# A minibinder against a DUF2383 domain-containing protein

Target, a DUF2383 domain-containing protein from Planctomycetota: MNHQADIDTLNALLAAEYGSLVHRLAEAGAHVTWPAAGDHQIVQQMLRETQAHQAALAEAILRLRGAPRPPTYPTSVGGVHYLKLSFLMPQVIANVRNLVRLYEAARVVDKAAAQVVRRHLDDHRRHLTELERLHATLPRQAS

Starting design, an 89-residue minibinder: SSREDFERALERLLYYLSKDPAYKKHFKRIEKLLERILKKHPDDDGIFEMLAEMFKSIARAFSSGGITRAQSEQFMRIIEAVLERRLDQ

Predicted starting complex, target first:
């Protein structure tokens, strides 16, 4: 069976996962006091799940005998000397919302690959809910 | 053979990466994971084909100039994670 359409879809999702902003949130969040005691662990778990998505997509592509594509878009976030959480959080939320939309639109025929897509969609939906809660509880930055 | 294909793909990738000690760490970890997988599943020939495909993919990105050092390390970590998942099977 020719799996090329599924491989292309999975590689598009993999490329979108490479662009996840959750890693920036985890970096910025390591040096702040979160309002709730468990918030740091929630962000760290979110990062681990996002990293696991990349491996799972690569594995699914390989099982279909495709080649997982590496990240190929150099993006320089040059010389910013800090990223304030209040500035970053809306961008992370928008990024994860877009990941949800991309996963919802994905159409994969192979049953095992479709399960991976559904699991990752559920994860990103949960991440979005948690990010919106974290954002709502953060102190507003003074102007 | 699939092992020979893997070794050729590895040699090609090392040509681009040989000067950077950070990549040696990733290659050493991949080697250790591969050794453990083959001890657990001595007849797993598919692992060499899989690694060859991933190494060829990143080597092509290097040869075209379309990948940064940080991006290549990210992909090396994905290779490691794929091997870790295979070891747990």
């Amino acid at each position: 069976m020719n799996h090329q359409a599924d491989i292309d879809t999975l590689n598009a999702l993999l490329a979108a996962e490479y662009g996840s902003l959750v890693h920036r949130l985890a970096e910025a969040g390591a040096h702040v006091t979160w309002p709730a005691a468990g918030d740091h662990q929630i962000v760290q778990q979110m990062l681990r799940e996002t990293q696991a998505h990349q491996a799972a997509l690569a594995e699914a592509i390989l099982r279909l005998r495709g080649a997982p594509r590496p990240p190929t878009y150099p993006t320089s976030v040059g010389g910013v000397h800090y990223l304030k959480l209040s500035f970053l959080m809306p961008q992370v939320i928008a990024n994860v919302r877009n990941l949800v939309r991309l996963y919802e639109a994905a159409r994969v025929v192979d049953k095992a690959a479709a399960q991976v897509v559904r699991r990752h969609l559920d994860d990103h939906r949960r991440h979005l809910t948690e990010l919106e809660r974290l954002h709502a509880t953060l102190p507003r930055q003074a102007s | 053979s699939s092992r020979e294909d893997f070794e050729r793909a590895l040699e090609r990738l090392l040509y681009y990466l040989s000067k950077d000690p950070a990549y040696k760490k990733h290659f050493k970890r991949i080697e250790k994971l591969l050794e453990r997988i083959l001890k657990k599943h001595p007849d797993d020939d598919g692992i060499f084909e899989m690694l060859a495909e991933m190494f060829k993919s990143i080597a092509r990105a290097f040869s075209s100039g379309g990948i940064t050092r940080a991006q290549s390390e990210q992909f090396m970590r994905i290779i490691e994670a794929v091997l870790e998942r295979r070891l747990d099977q």

The target's site combined a helical surface, including Y18 and Q54 through L62, with a proline-rich loop from R65 to Y73. The binder met it with helices 3 and 4 and the loop between them. All structures and binding effects described here were computed, and none was measured.

## Helices 3 and 4 across the site

The first variant, M to Q at position 50 with I to L at position 78, was a poorer predicted binder than the start. On helix 3, Q50 lay against target L62 as methionine had. On helix 4, L78 kept isoleucine's contacts with target Y18 and Q54 and also reached A55 and A58, while binder Q74 lost its hydrogen bond to Q54. A polar amide may suit L62 poorly, but the pairing obscured each mutation's effect.

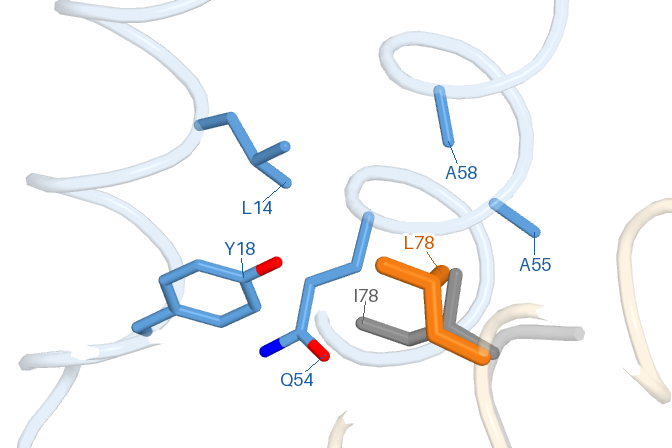
I to L at position 78 near target Y18, Q54, A55 and A58, with the old side chain gray, the new one orange and target residues blue. Here and below, any dashes link polar atoms that lie close in one sampled model; the discussion ignores those that don't recur across predictions.

Changing S to N at position 57 and F to P at position 75 was expected to hurt greatly. S57 had hydrogen-bonded to the backbone of target P68, and F75 had rested along P68 to P71. The variant had no reliable placement. Proline removes the aromatic ring and tends to break helices, though either mutation could have been responsible.

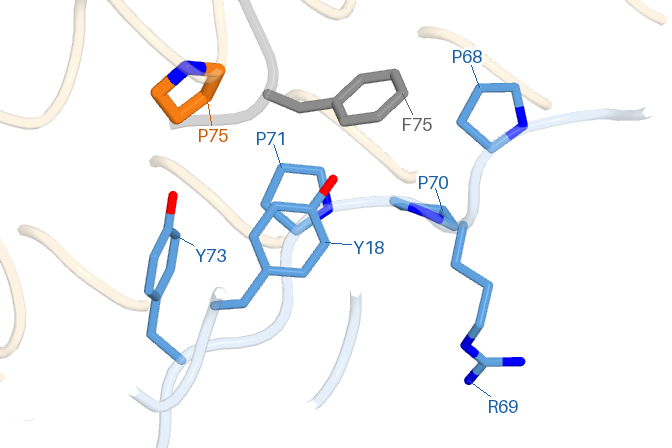
F to P at position 75, beside target P68 to P71.

A to Q at position 61 was computed to be strongly unfavorable, leaving the binding arrangement uncertain. The helix 3 alanine had only grazed target P70, so there may have been little room for a longer side chain.

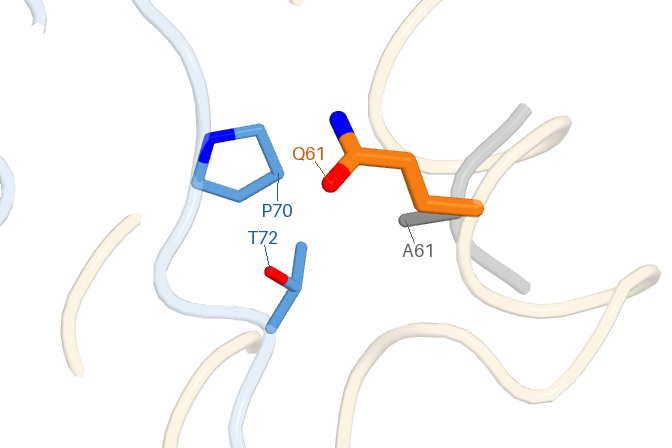
A to Q at position 61, overlaid on the earlier design's pose, near target P70 and T72.

With R to K at position 85, the design was expected to be a much weaker binder. R85, on helix 4, had lain against target A56 and E59 and formed a salt bridge with E59. Lysine kept the charge but gave no dependable pose, suggesting that arginine's reach or broad guanidinium group mattered.

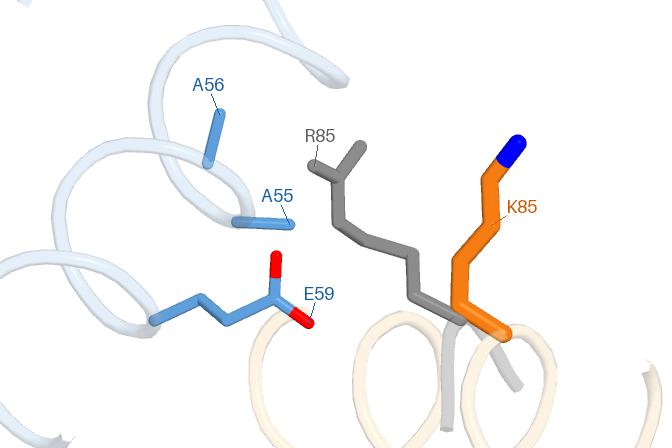
R to K at position 85, overlaid on the earlier pose, near target A55, A56 and E59.

## Helix 3 and the connecting loop

M to Q at position 50, made alone, was expected to hurt badly. The model no longer settled on a placement, consistent with target L62 favoring methionine's nonpolar side chain over an amide. The predicted loss had been milder when L78 was also present.

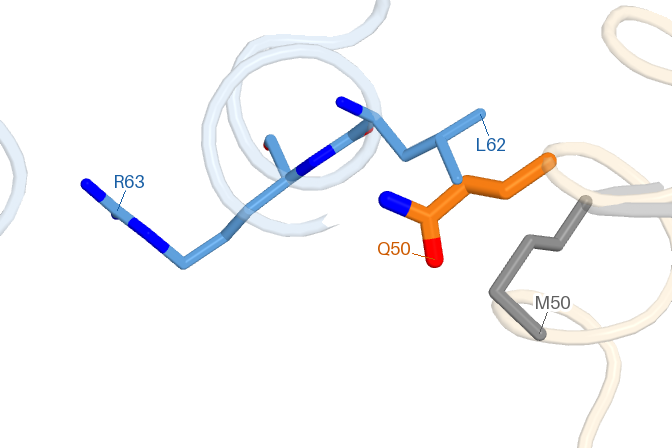
M to Q at position 50, overlaid on the earlier pose, beside target L62 and R63.

Combining S to L at position 57 with T to I at position 68 gave a far poorer predicted binder, with no trustworthy pose. Leucine's side chain cannot make serine's hydrogen bond to target P68. Binder T68, in the loop, had made no consistent target contact, but its share of the loss was unknown.

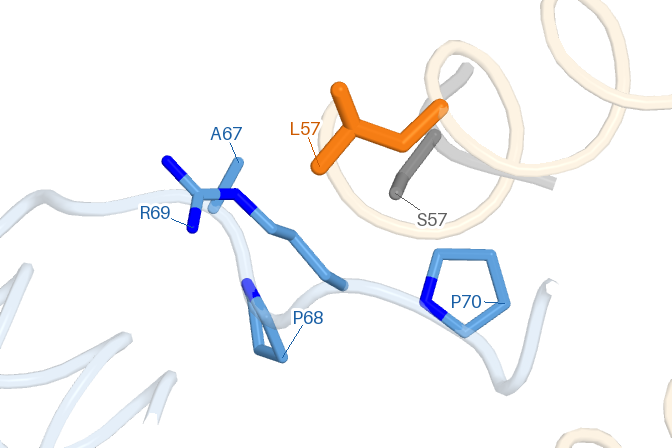
S to L at position 57, overlaid on the earlier pose, near target A67 to P70.

M to V at position 54 together with G to L at position 66 was computed to be highly unfavorable. M54 had leaned on target L62, while G66 had skimmed P71 and T72. The new pose was uncertain. Valine may have been too short, or the binder's loop may have needed glycine's flexibility.

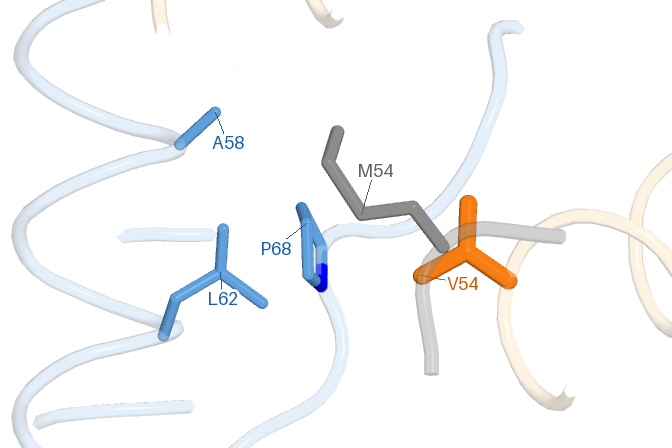
M to V at position 54, near target A58, L62 and P68.

S to T at position 57 was expected to make a much weaker binder. Threonine kept a hydroxyl yet lost the hydrogen bond, only brushing target A67, P68 and P70. Binder F75 also lost its packing against R69, and R85 against E59. Every replacement tried at 57 was larger than serine, suggesting a tight space.

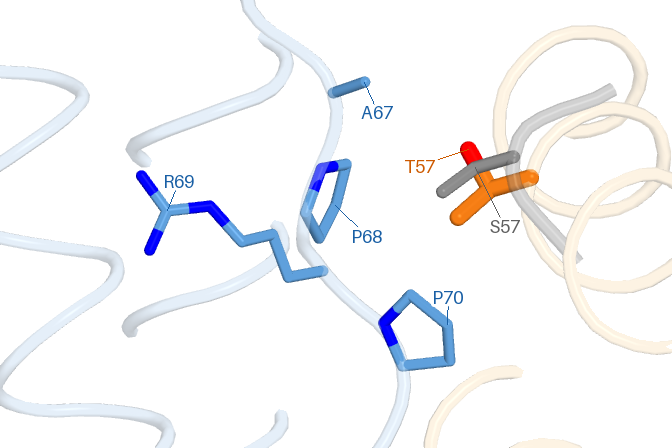
S to T at position 57, beside target A67 to P70.

The variant with M to L at position 50 and G to E at position 66 was a far poorer predicted binder. L50 still met target L62, and the light contact at 66 shifted from target P71 and T72 to T72 and Y73. These small differences did not explain the loss.

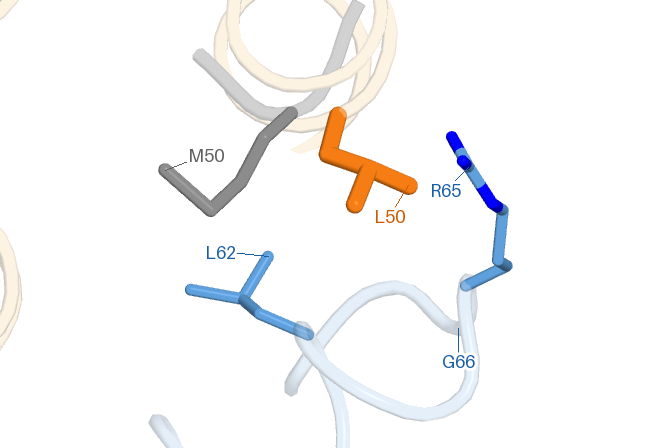
M to L at position 50, with the old binder overlaid on the new pose, near target L62, R65 and G66.

## Along the target's proline-rich loop

R to K at position 60 plus F to W at position 75 was expected to hurt severely, and no credible pose emerged. R60, on helix 3, had made only glancing contact with target A67. Tryptophan may have been too bulky for phenylalanine's place along the prolines, though it was never tried alone.

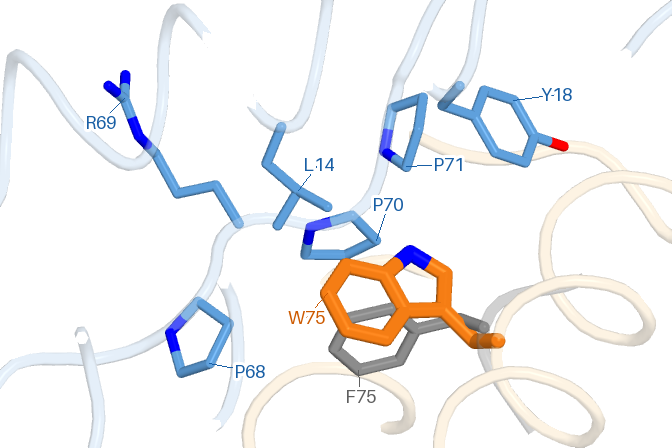
F to W at position 75, near target Y18 and P68 to P71.

On helix 4, Q to K at position 71 with Q to N at position 74 was computed to be very unfavorable. K71 lay along target P71 to Y73 but lacked glutamine's hydrogen bond to the Y73 backbone. The shorter N74 lost the bond to target Q54, and binder R85 again stopped packing against E59. The missing hydrogen bonds plausibly contributed.

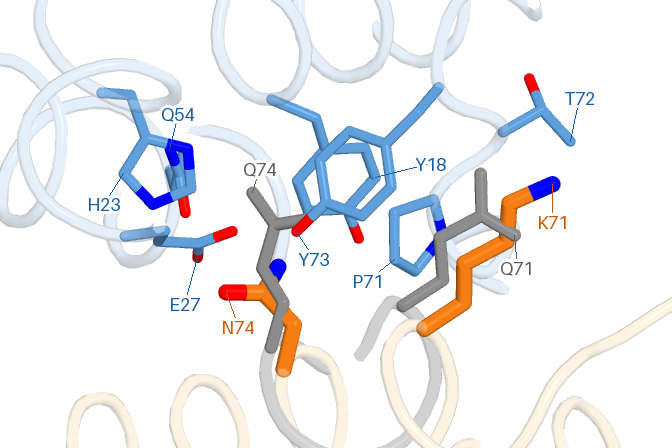
Q to K at position 71 and Q to N at position 74, near target Q54 and P71 to Y73.

Q to Y at position 71 and Q to R at position 89 together made a far poorer predicted binder. Tyrosine replaced the amide that had bonded to target Y73, while Q89, the binder's last residue, had scarcely reached E59. Without a reliable pose, the cause remained open.

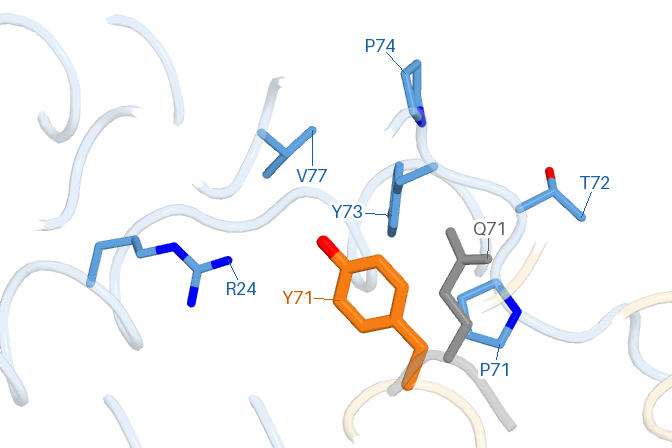
Q to Y at position 71, beside target P71 to P74.

Pairing Q to E at position 71 with F to Y at position 75 was expected to give a much weaker binder, again with an uncertain placement. Glutamate has glutamine's shape but cannot donate a hydrogen bond, which may have mattered at the target's Y73 backbone.

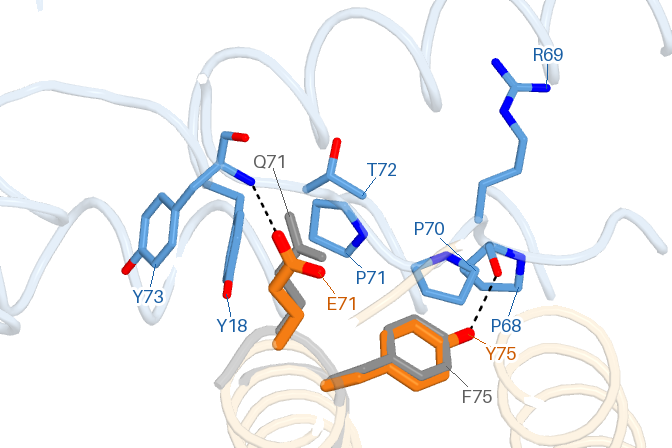
F to Y at position 75 and Q to E at position 71, along target P68 to Y73.

F to Y at position 75 alone was expected to hurt. Tyrosine preserved the packing along target P68 to P71 and added a hydrogen bond to the P68 backbone, so the contacts did not explain the decline. It was milder than in the previous variant, implicating E71 there. The start remained the best design so far.

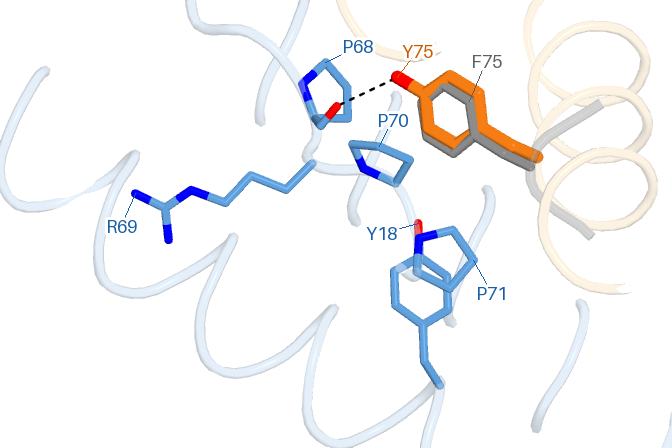
F to Y at position 75, near target Y18 and P68 to P71.

## The target's helical surface and the adjoining turn

E to R at position 53 with F to Y at position 75 gave a better predicted binder, and both were carried forward. E53, on helix 3, had hardly touched target L62 and A67. R53 lay against L62 and R65 and hydrogen-bonded to the backbones of L62 and G66. Y75 again bonded to P68 but no longer packed against P71. Binder M54 gained contact with P68, while V82 lost A55.

Since Y75 alone had been unfavorable, the gain pointed to R53. Arginine can donate hydrogen bonds to exposed carbonyls at a helix end, which glutamate cannot. Whether it needed Y75 was not tested.

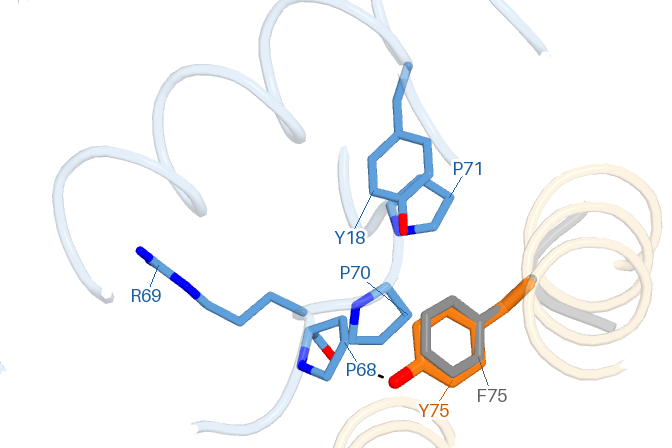
F to Y at position 75, beside target Y18 and P68 to P71.

I to L at position 78, added to the best design so far, was expected to help and was kept. As in the first variant, leucine retained target Y18 and Q54 and extended to A55 and A58. Branching farther from the backbone probably let it cover these small alanines better, which suggested that Q50 had caused the earlier loss.

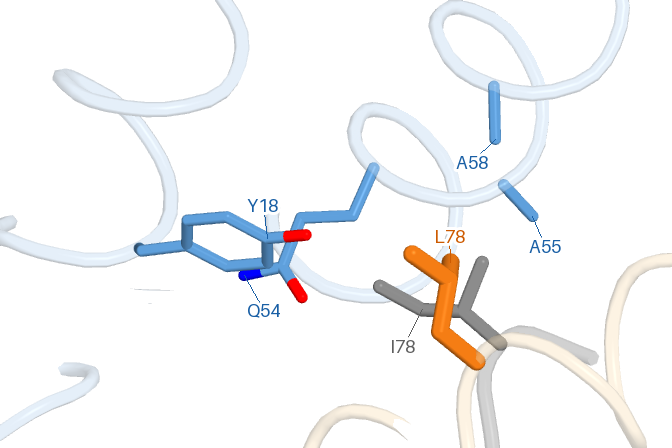
I to L at position 78, near target Y18, Q54, A55 and A58.

## The resulting complex

The best design overall carried R53, Y75 and L78 and was a far better predicted binder than the start: SSREDFERALERLLYYLSKDPAYKKHFKRIEKLLERILKKHPDDDGIFEMLARMFKSIARAFSSGGITRAQSEQYMRLIEAVLERRLDQ

Its interface was modelled with confidence. Binder R77 formed a salt bridge with target E27, Q74 rested against H23 and P71, and V82 against E59. Y75 had regained P71.

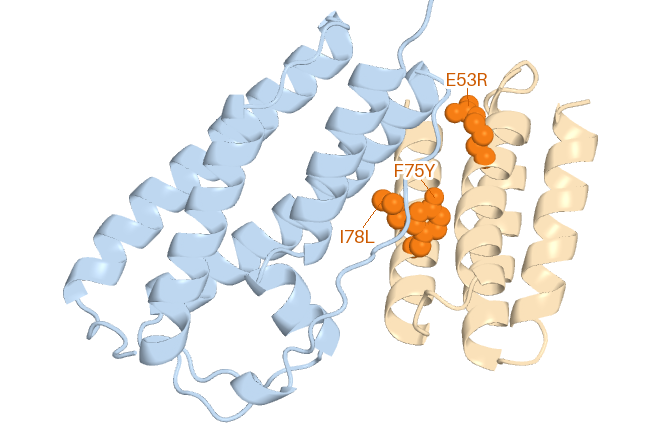
The whole final complex, with the target pale blue, the binder pale orange and side chains that differ from the start as orange spheres.

## What the target wanted from a binder

The predictions favored nonpolar cover for the target's helical surface: methionines at binder positions 50 and 54 against L62, and leucine at 78 over A55 and A58. Around it, binder E49, R77 and R85 paired with target R65, E27 and E59.

Along the target's loop, they favored backbone hydrogen bonds from a long donor at 53, a small serine at 57 and glutamine at 71. Arginine suited 53 despite the nearby positive charge of target R65. Binder I67 and an aromatic ring at 75 covered the prolines, with tyrosine improving on the start only alongside R53.

They argued against glutamine at 50 or 61, threonine at 57, glutamate at 71 and lysine at 85. Replacing G66, or putting proline or tryptophan at 75, also fared poorly, though only in paired mutations.